Student: The target is the flagellar assembly factor FliW from Spirochaetales.

Target sequence: MDSEVNTNEILSDGNKSVLHFPRGLYGFENHTDFILSESEYKPFMWLQSASEKSLSFLTVDPFLFFPDYELDVDDESIKDIGVKDASDVLVISIVTLSSKDNYTHITANLQGPLIINKNNKKGMQIVLPDPRWSTKHDLLQKNDSRSRTC

Starting minibinder: MKLIYDGSDEELRKYVEEKREEILKKIEEKVLKKRKEFLEKYPNAKELLDKFGGVLTPLLGDDDDIYIVFFFADDDGEYEAYIDENGNLIVEKR

Predicted starting complex, target first:
Amino acid sequence: MDSEVNTNEILSDGNKSVLHFPRGLYGFENHTDFILSESEYKPFMWLQSASEKSLSFLTVDPFLFFPDYELDVDDESIKDIGVKDASDVLVISIVTLSSKDNYTHITANLQGPLIINKNNKKGMQIVLPDPRWSTKHDLLQKNDSRSRTC
Amino acid sequence: MKLIYDGSDEELRKYVEEKREEILKKIEEKVLKKRKEFLEKYPNAKELLDKFGGVLTPLLGDDDDIYIVFFFADDDGEYEAYIDENGNLIVEKR
């Protein structure tokens, strides 16, 4: 009884979740089952293909870094993964390193987020048409002193 | 359906606000160290990265190490490039 955490949270410290992406991820459509797990860099998580150990992504909940982020998800996507309430959705973004002018940024793909139904563990990747969201959004918020060169 | 921040993860968000730079610096330092070691062994890979505007993606490796690949695209498709454990540059179309 008390050895189990009875929550709807997709992750807790030390736990893993098996997720099903019926259509895979963009560019990886043949990979439908993934394991989401805690990384040593909280709040970042690993998303690893269940069928190909070498395929994994570093991910993060983008609302933790970008509270003004917003997604308009179409009704067919909502239906395809069985979402009934926005509060049941986890959003994660794939994190990459982007090099520019010998300077490396850690970025999140806000244009192509993954949406996950926490209740049934089904997810899908969507592509947002809003030009505010790019594939390389810098996760390090700039200090005014660092950003002000004029 | 519109998804927005609803305030439900306020404790975690406060953690991120307090630790953001520390966390990202640790990730950046480890990845940059691995990237530097890689480019010293394979300097042609830097030219590919600069030329095609690729993205370096950390991957979970064996033994919880970070493994770096980069992705790039041209008019013919999307590609992934990495160095295998034998030191060969592997380029695969996705």

Tutor: All structures and binding outcomes here are computed, with no experiment behind them.

Student: What happens in trial 1, with V31A, T57V and G61Q?

Tutor: Predicted affinity rises, and this becomes the template, the design we edit next. In helix 3, T57 only grazes the target, whereas V57 rests against its W46 and F57. Loop residue Q61 meets target W46 and hydrogen-bonds to S56, where glycine had no steady partner. Those additions plausibly outweigh A31's reduced contact with target L97, though no replacement is tested alone.

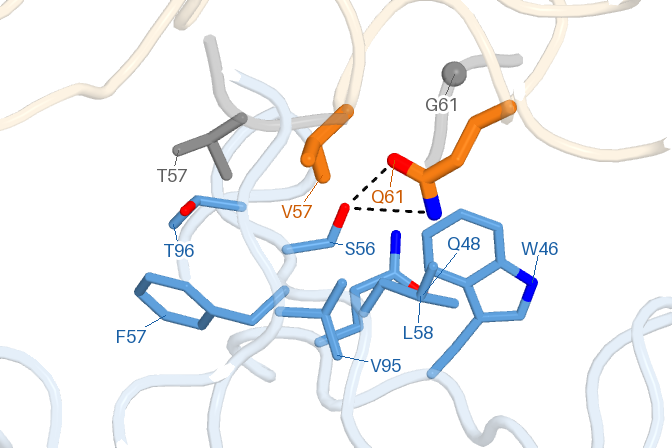
T57V and G61Q by target W46, S56 and F57, with old side chains gray, new ones orange and target residues blue. In every panel, a dashed line is a polar contact in that particular model; some don't hold up in repeat predictions, and the text doesn't count them.

Student: And trial 2, F71H with E80D?

Tutor: The pair is computed to be favorable and joins the template. In strand 2, F71 touches target F28 and L55; H71 keeps L55 and reaches H31, E52 and S54. A polar ring may suit that mixed surface. Position 80, in strand 3, has no steady contact either way.

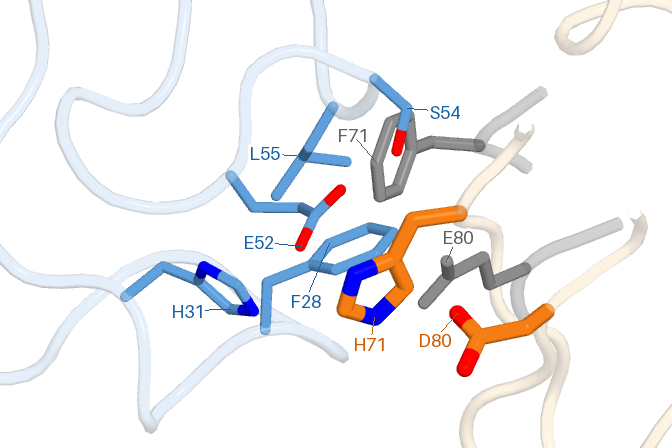
F71H and E80D, with target F28, H31, E52, S54 and L55.

Student: Trial 3 combines A31E, F72E and A73Q.

Tutor: That is a predicted loss, so the template stays. E72 forms a salt bridge with target K136, and Q73 trades target F28 for hydrogen bonds to Y26 and Q125. E31 leaves target T104 and bonds to Y41, but lies near the like-charged E40. Repulsion and a shifted pose may cancel the benefit of the new bonds.

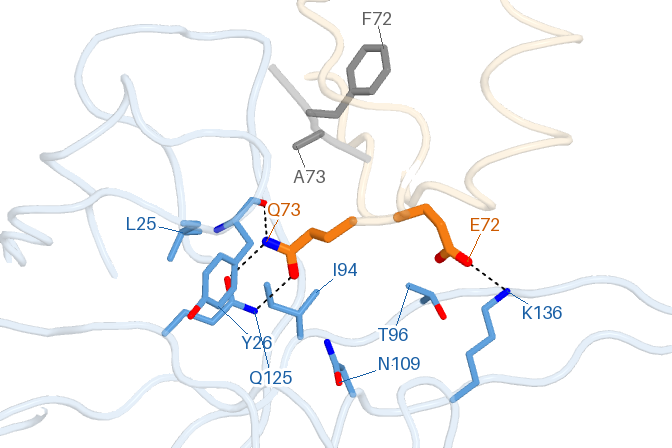
A73Q and F72E near target Y26, I94, Q125 and K136.

Student: What about V57E and E78Y in trial 4?

Tutor: Predicted affinity falls sharply. V57 nestles among target W46, F57, L58 and L97, while E57 holds none of them, probably because a charge suits this nonpolar patch poorly. Y78, in strand 3, gains firmer contact with target G27, but neither replacement is kept.

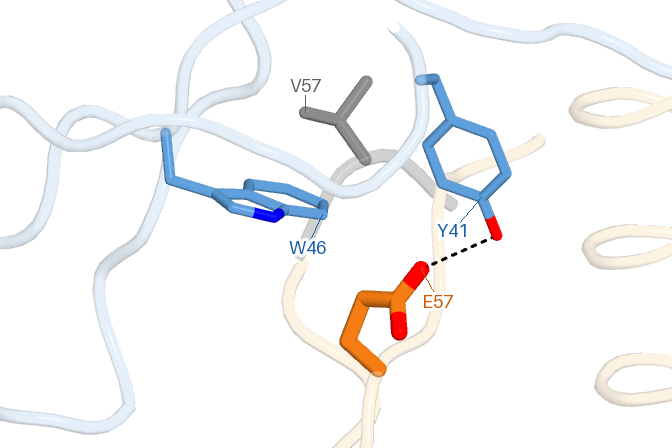
V57E with target Y41 and W46.

Student: Trial 5 makes Y5L and R20L.

Tutor: They are computed to be strongly unfavorable, and no reliable pose emerges. In the template, loop residue Y5 touches target F63, while R20 in helix 1 hydrogen-bonds to the backbone of target F65 and L139. Leucine's side chain cannot make those bonds, though either replacement could be responsible.

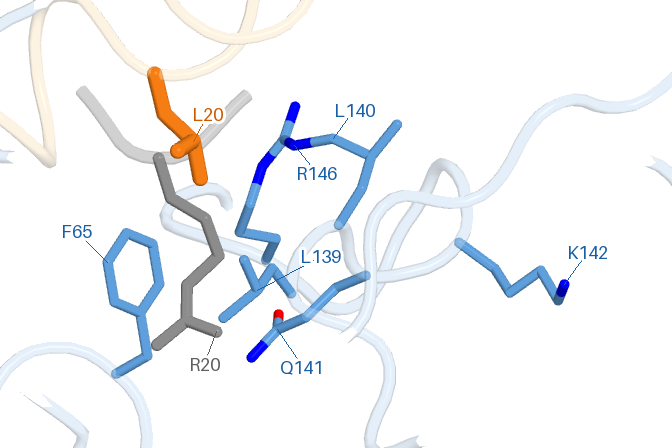
R20L beside target F65, L139 and L140.

Student: How do I4V, I23L and I27E fare in trial 6?

Tutor: They bring a large predicted loss, with the binder's placement uncertain. I4 originally touches target E70, while I23 meets target F44 and I27 lies against Y41, F44 and I106. Putting glutamate on this hydrophobic face of helix 1 is the likeliest problem.

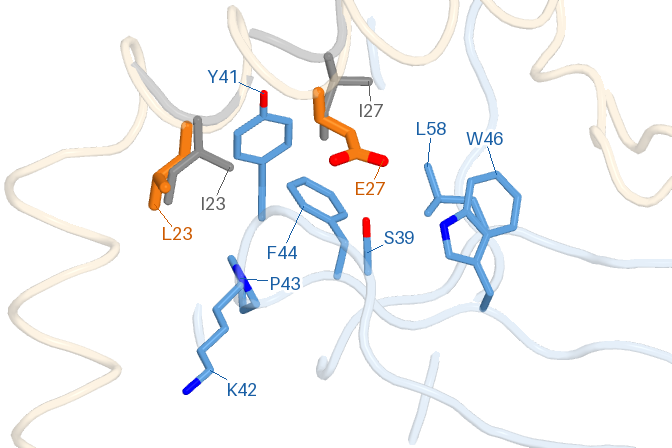
I27E and I23L near target Y41 and F44.

Student: Trial 7 pairs D50E with F70Y.

Tutor: The design is predicted to bind more weakly. Position 50, in helix 2, loses faint contact with target S99 and K100. Y70 newly reaches target T96, but binder L32 loses target N102 and Y103, and binder V69 loses target S54. The cost may lie in these indirect changes.

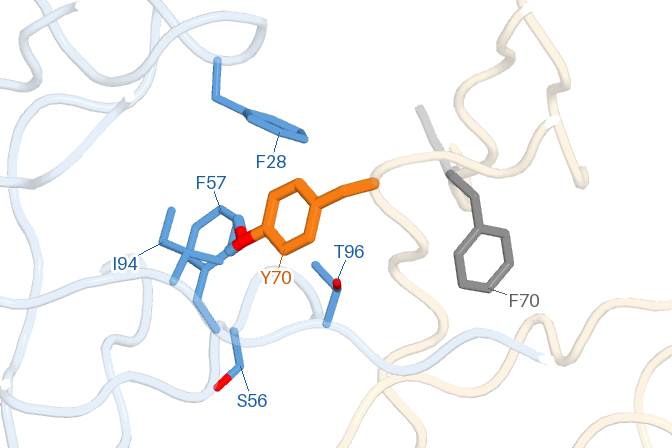
F70Y with target F28, F57 and T96.

Student: And Y15Q with D50T, in trial 8?

Tutor: Predicted affinity drops steeply. Y15, in helix 1, lies against target K42, whereas neither Q15 nor T50 finds a steady partner, and the binder shifts. An aromatic ring may support the lysine's long chain better than glutamine does.

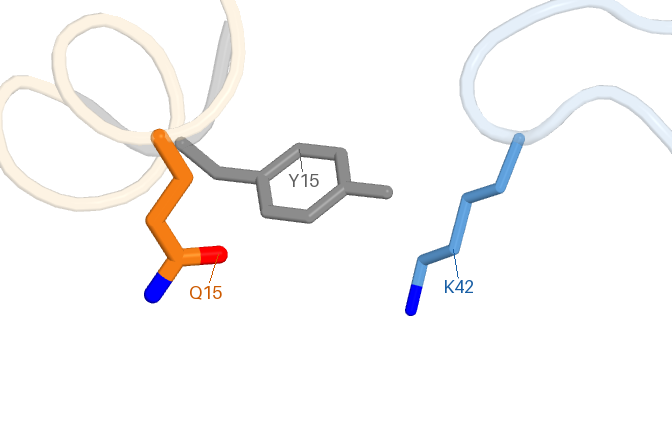
Y15Q beside target K42.

Student: What do L60F and H71M do in trial 9?

Tutor: Binding is predicted to be much weaker. L60, in helix 3, fits against target W46 and L97, but F60 loses both. M71 gives up histidine's patch and merely brushes target K136 as the pose moves. Hydrophobicity alone seems insufficient at these sites.

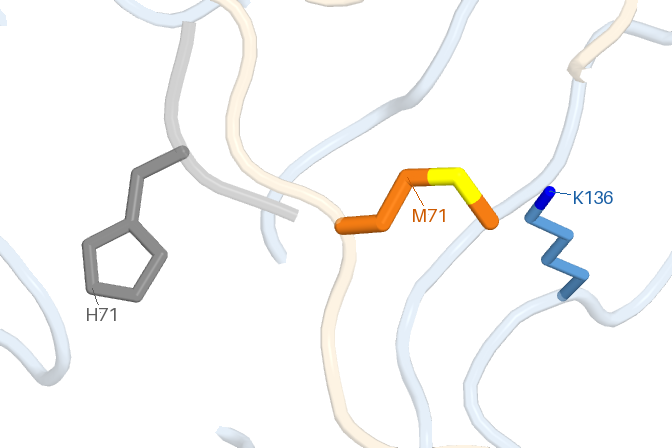
H71M with target K136.

Student: Trial 10 brings L12K, R13K and A73V.

Tutor: The predicted loss is large. In helix 1, L12 touches target K42, P43 and L64; K12 retains only L64, which K13 now scarcely reaches. V73 loses alanine's contact with target F28. Thinner packing at both sites is a plausible cause.

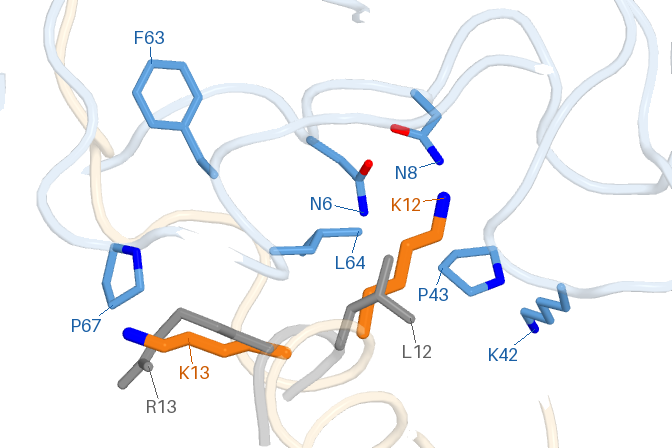
L12K and R13K near target K42, P43 and L64.

Student: What about trial 11, L32M and L60Y?

Tutor: This is computed to be highly unfavorable. M32, in helix 1, lets go of target N102 and Y103, and Y60 only skims target W46 and S56. Binder V57 loses W46 too. Together with L60F, this suggests that rings fit poorly at 60, although neither comes alone.

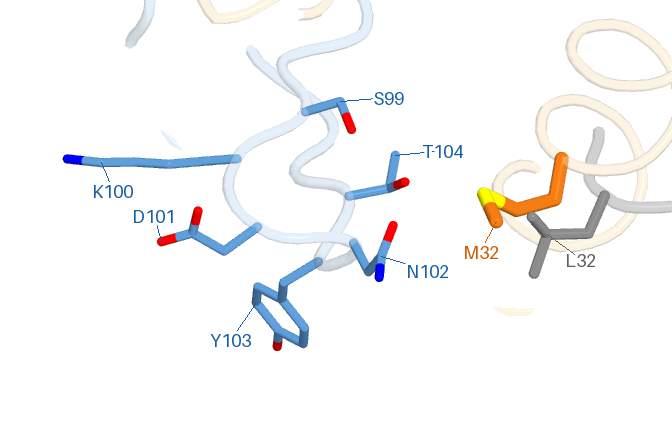
L32M by target N102, Y103 and T104.

Student: Trial 12 makes R35M and L56N.

Tutor: Predicted affinity falls. M35, in helix 1, touches target L97 but forfeits arginine's salt bridge to D101. Position 56 moves from grazing target L97 and S99 to meeting K136. The whole pose shifts, so the cause is hard to assign.

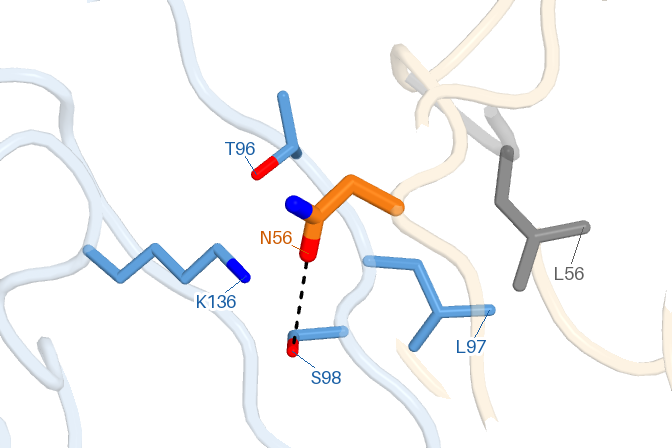
L56N with target L97 and K136.

Student: And D50S, Q61E and H71I in trial 13?

Tutor: The design is predicted to bind far more weakly. None of the new side chains holds a steady contact in the altered pose. Losing Q61's hydrogen bond to target S56 and H71's packing around target L55 could both matter.

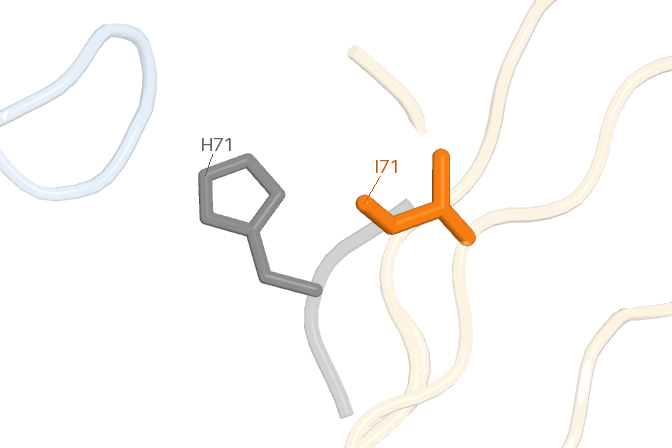
H71I, with no target residue near enough to draw.

Student: Trial 14 pairs Q61E with F72Y.

Tutor: Again, the predicted loss is large. E61 gives up target W46 and S56 for a glancing touch on Q48, while position 72 swaps faint contact with target F28 for K136. Both trials containing Q61E shift the pose, suggesting that the neutral amide, which can donate hydrogen bonds, fits better.

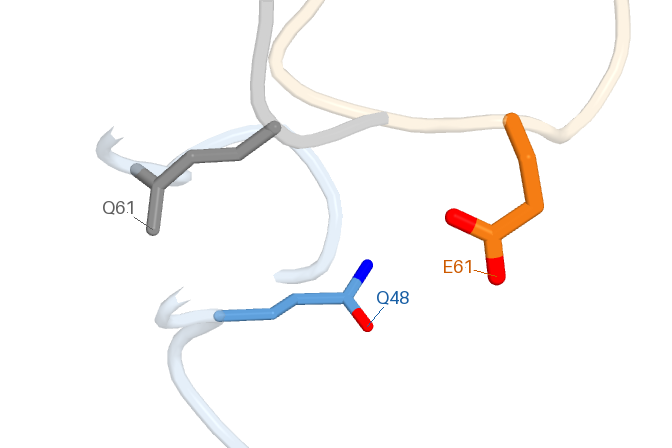
Q61E beside target Q48.

Student: How does trial 15 go, with L24W and L32I?

Tutor: Predicted affinity plunges, leaving no trustworthy pose. L24, in helix 1, sits among target F44, I106, L139 and L140, where tryptophan may be too bulky. I32 could also disturb leucine's fit against target N102 and Y103.

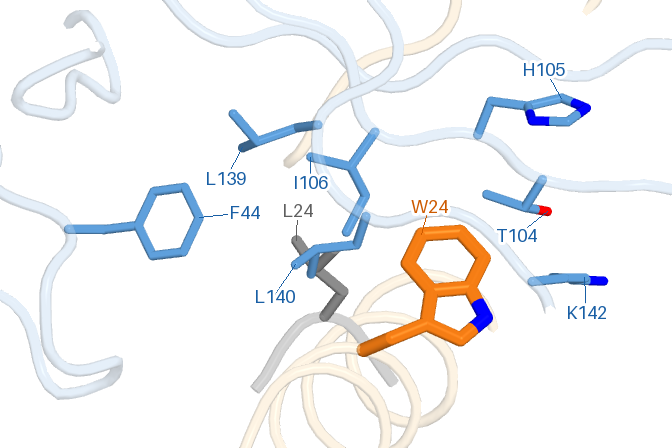
L24W among target F44, I106, L139 and L140.

Student: Trial 16 combines Y15W and I68D.

Tutor: The design is predicted to bind more tightly, so both enter the template. W15 keeps tyrosine's contact with target K42, and loop position 68 has no steady partner before or after. Elsewhere contacts come and go: binder I23 gains target P43, for example, while binder L12 loses it. These exchanges do not clearly explain the gain.

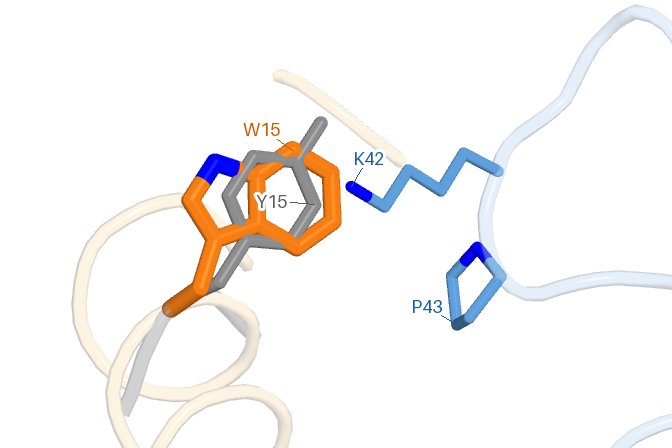
Y15W beside target K42 and P43.

Student: Which design is best overall?

Tutor: That one, with predicted binding far stronger than at the start. It carries Y15W, V31A, T57V, G61Q, I68D, F71H and E80D.

Final sequence: MKLIYDGSDEELRKWVEEKREEILKKIEEKALKKRKEFLEKYPNAKELLDKFGGVLVPLLQDDDDIYDVFHFADDDGEYDAYIDENGNLIVEKR

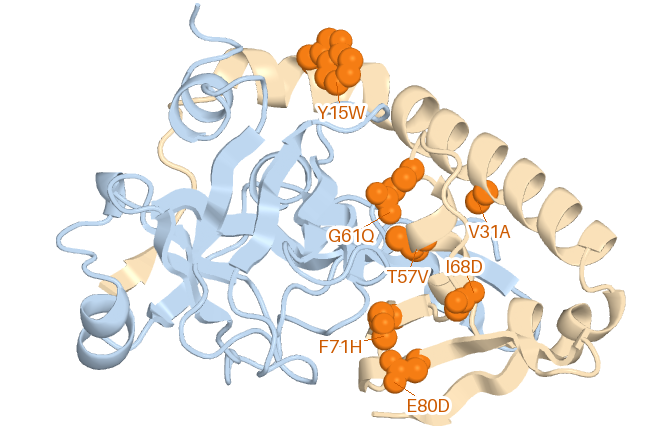
The final complex, with the target pale blue, the binder pale orange and side chains that differ from the start as orange spheres.

Student: So what does FliW want from a binder?

Tutor: The predictions favor a first strand whose M1 and L3 pair with the backbone of target V73 and L71. Helix 1 supplies nonpolar side chains at 12, 16, 23, 24 and 27 for the surface around target F44, L64 and I106, plus an aromatic ring at 15 and arginine at 20. Around target W46, S56 and L97, the favored binder residues are a compact V57, an aliphatic L60 and a neutral Q61, with H71 offering a polar ring to target S54 and L55.

Because the replacements come in groups, each preference is an inference. With that caution, the predictions favor avoiding lysine at binder position 12, glutamate at 27, 57 and 61, large rings at 24 and 60, and aliphatic side chains at 71.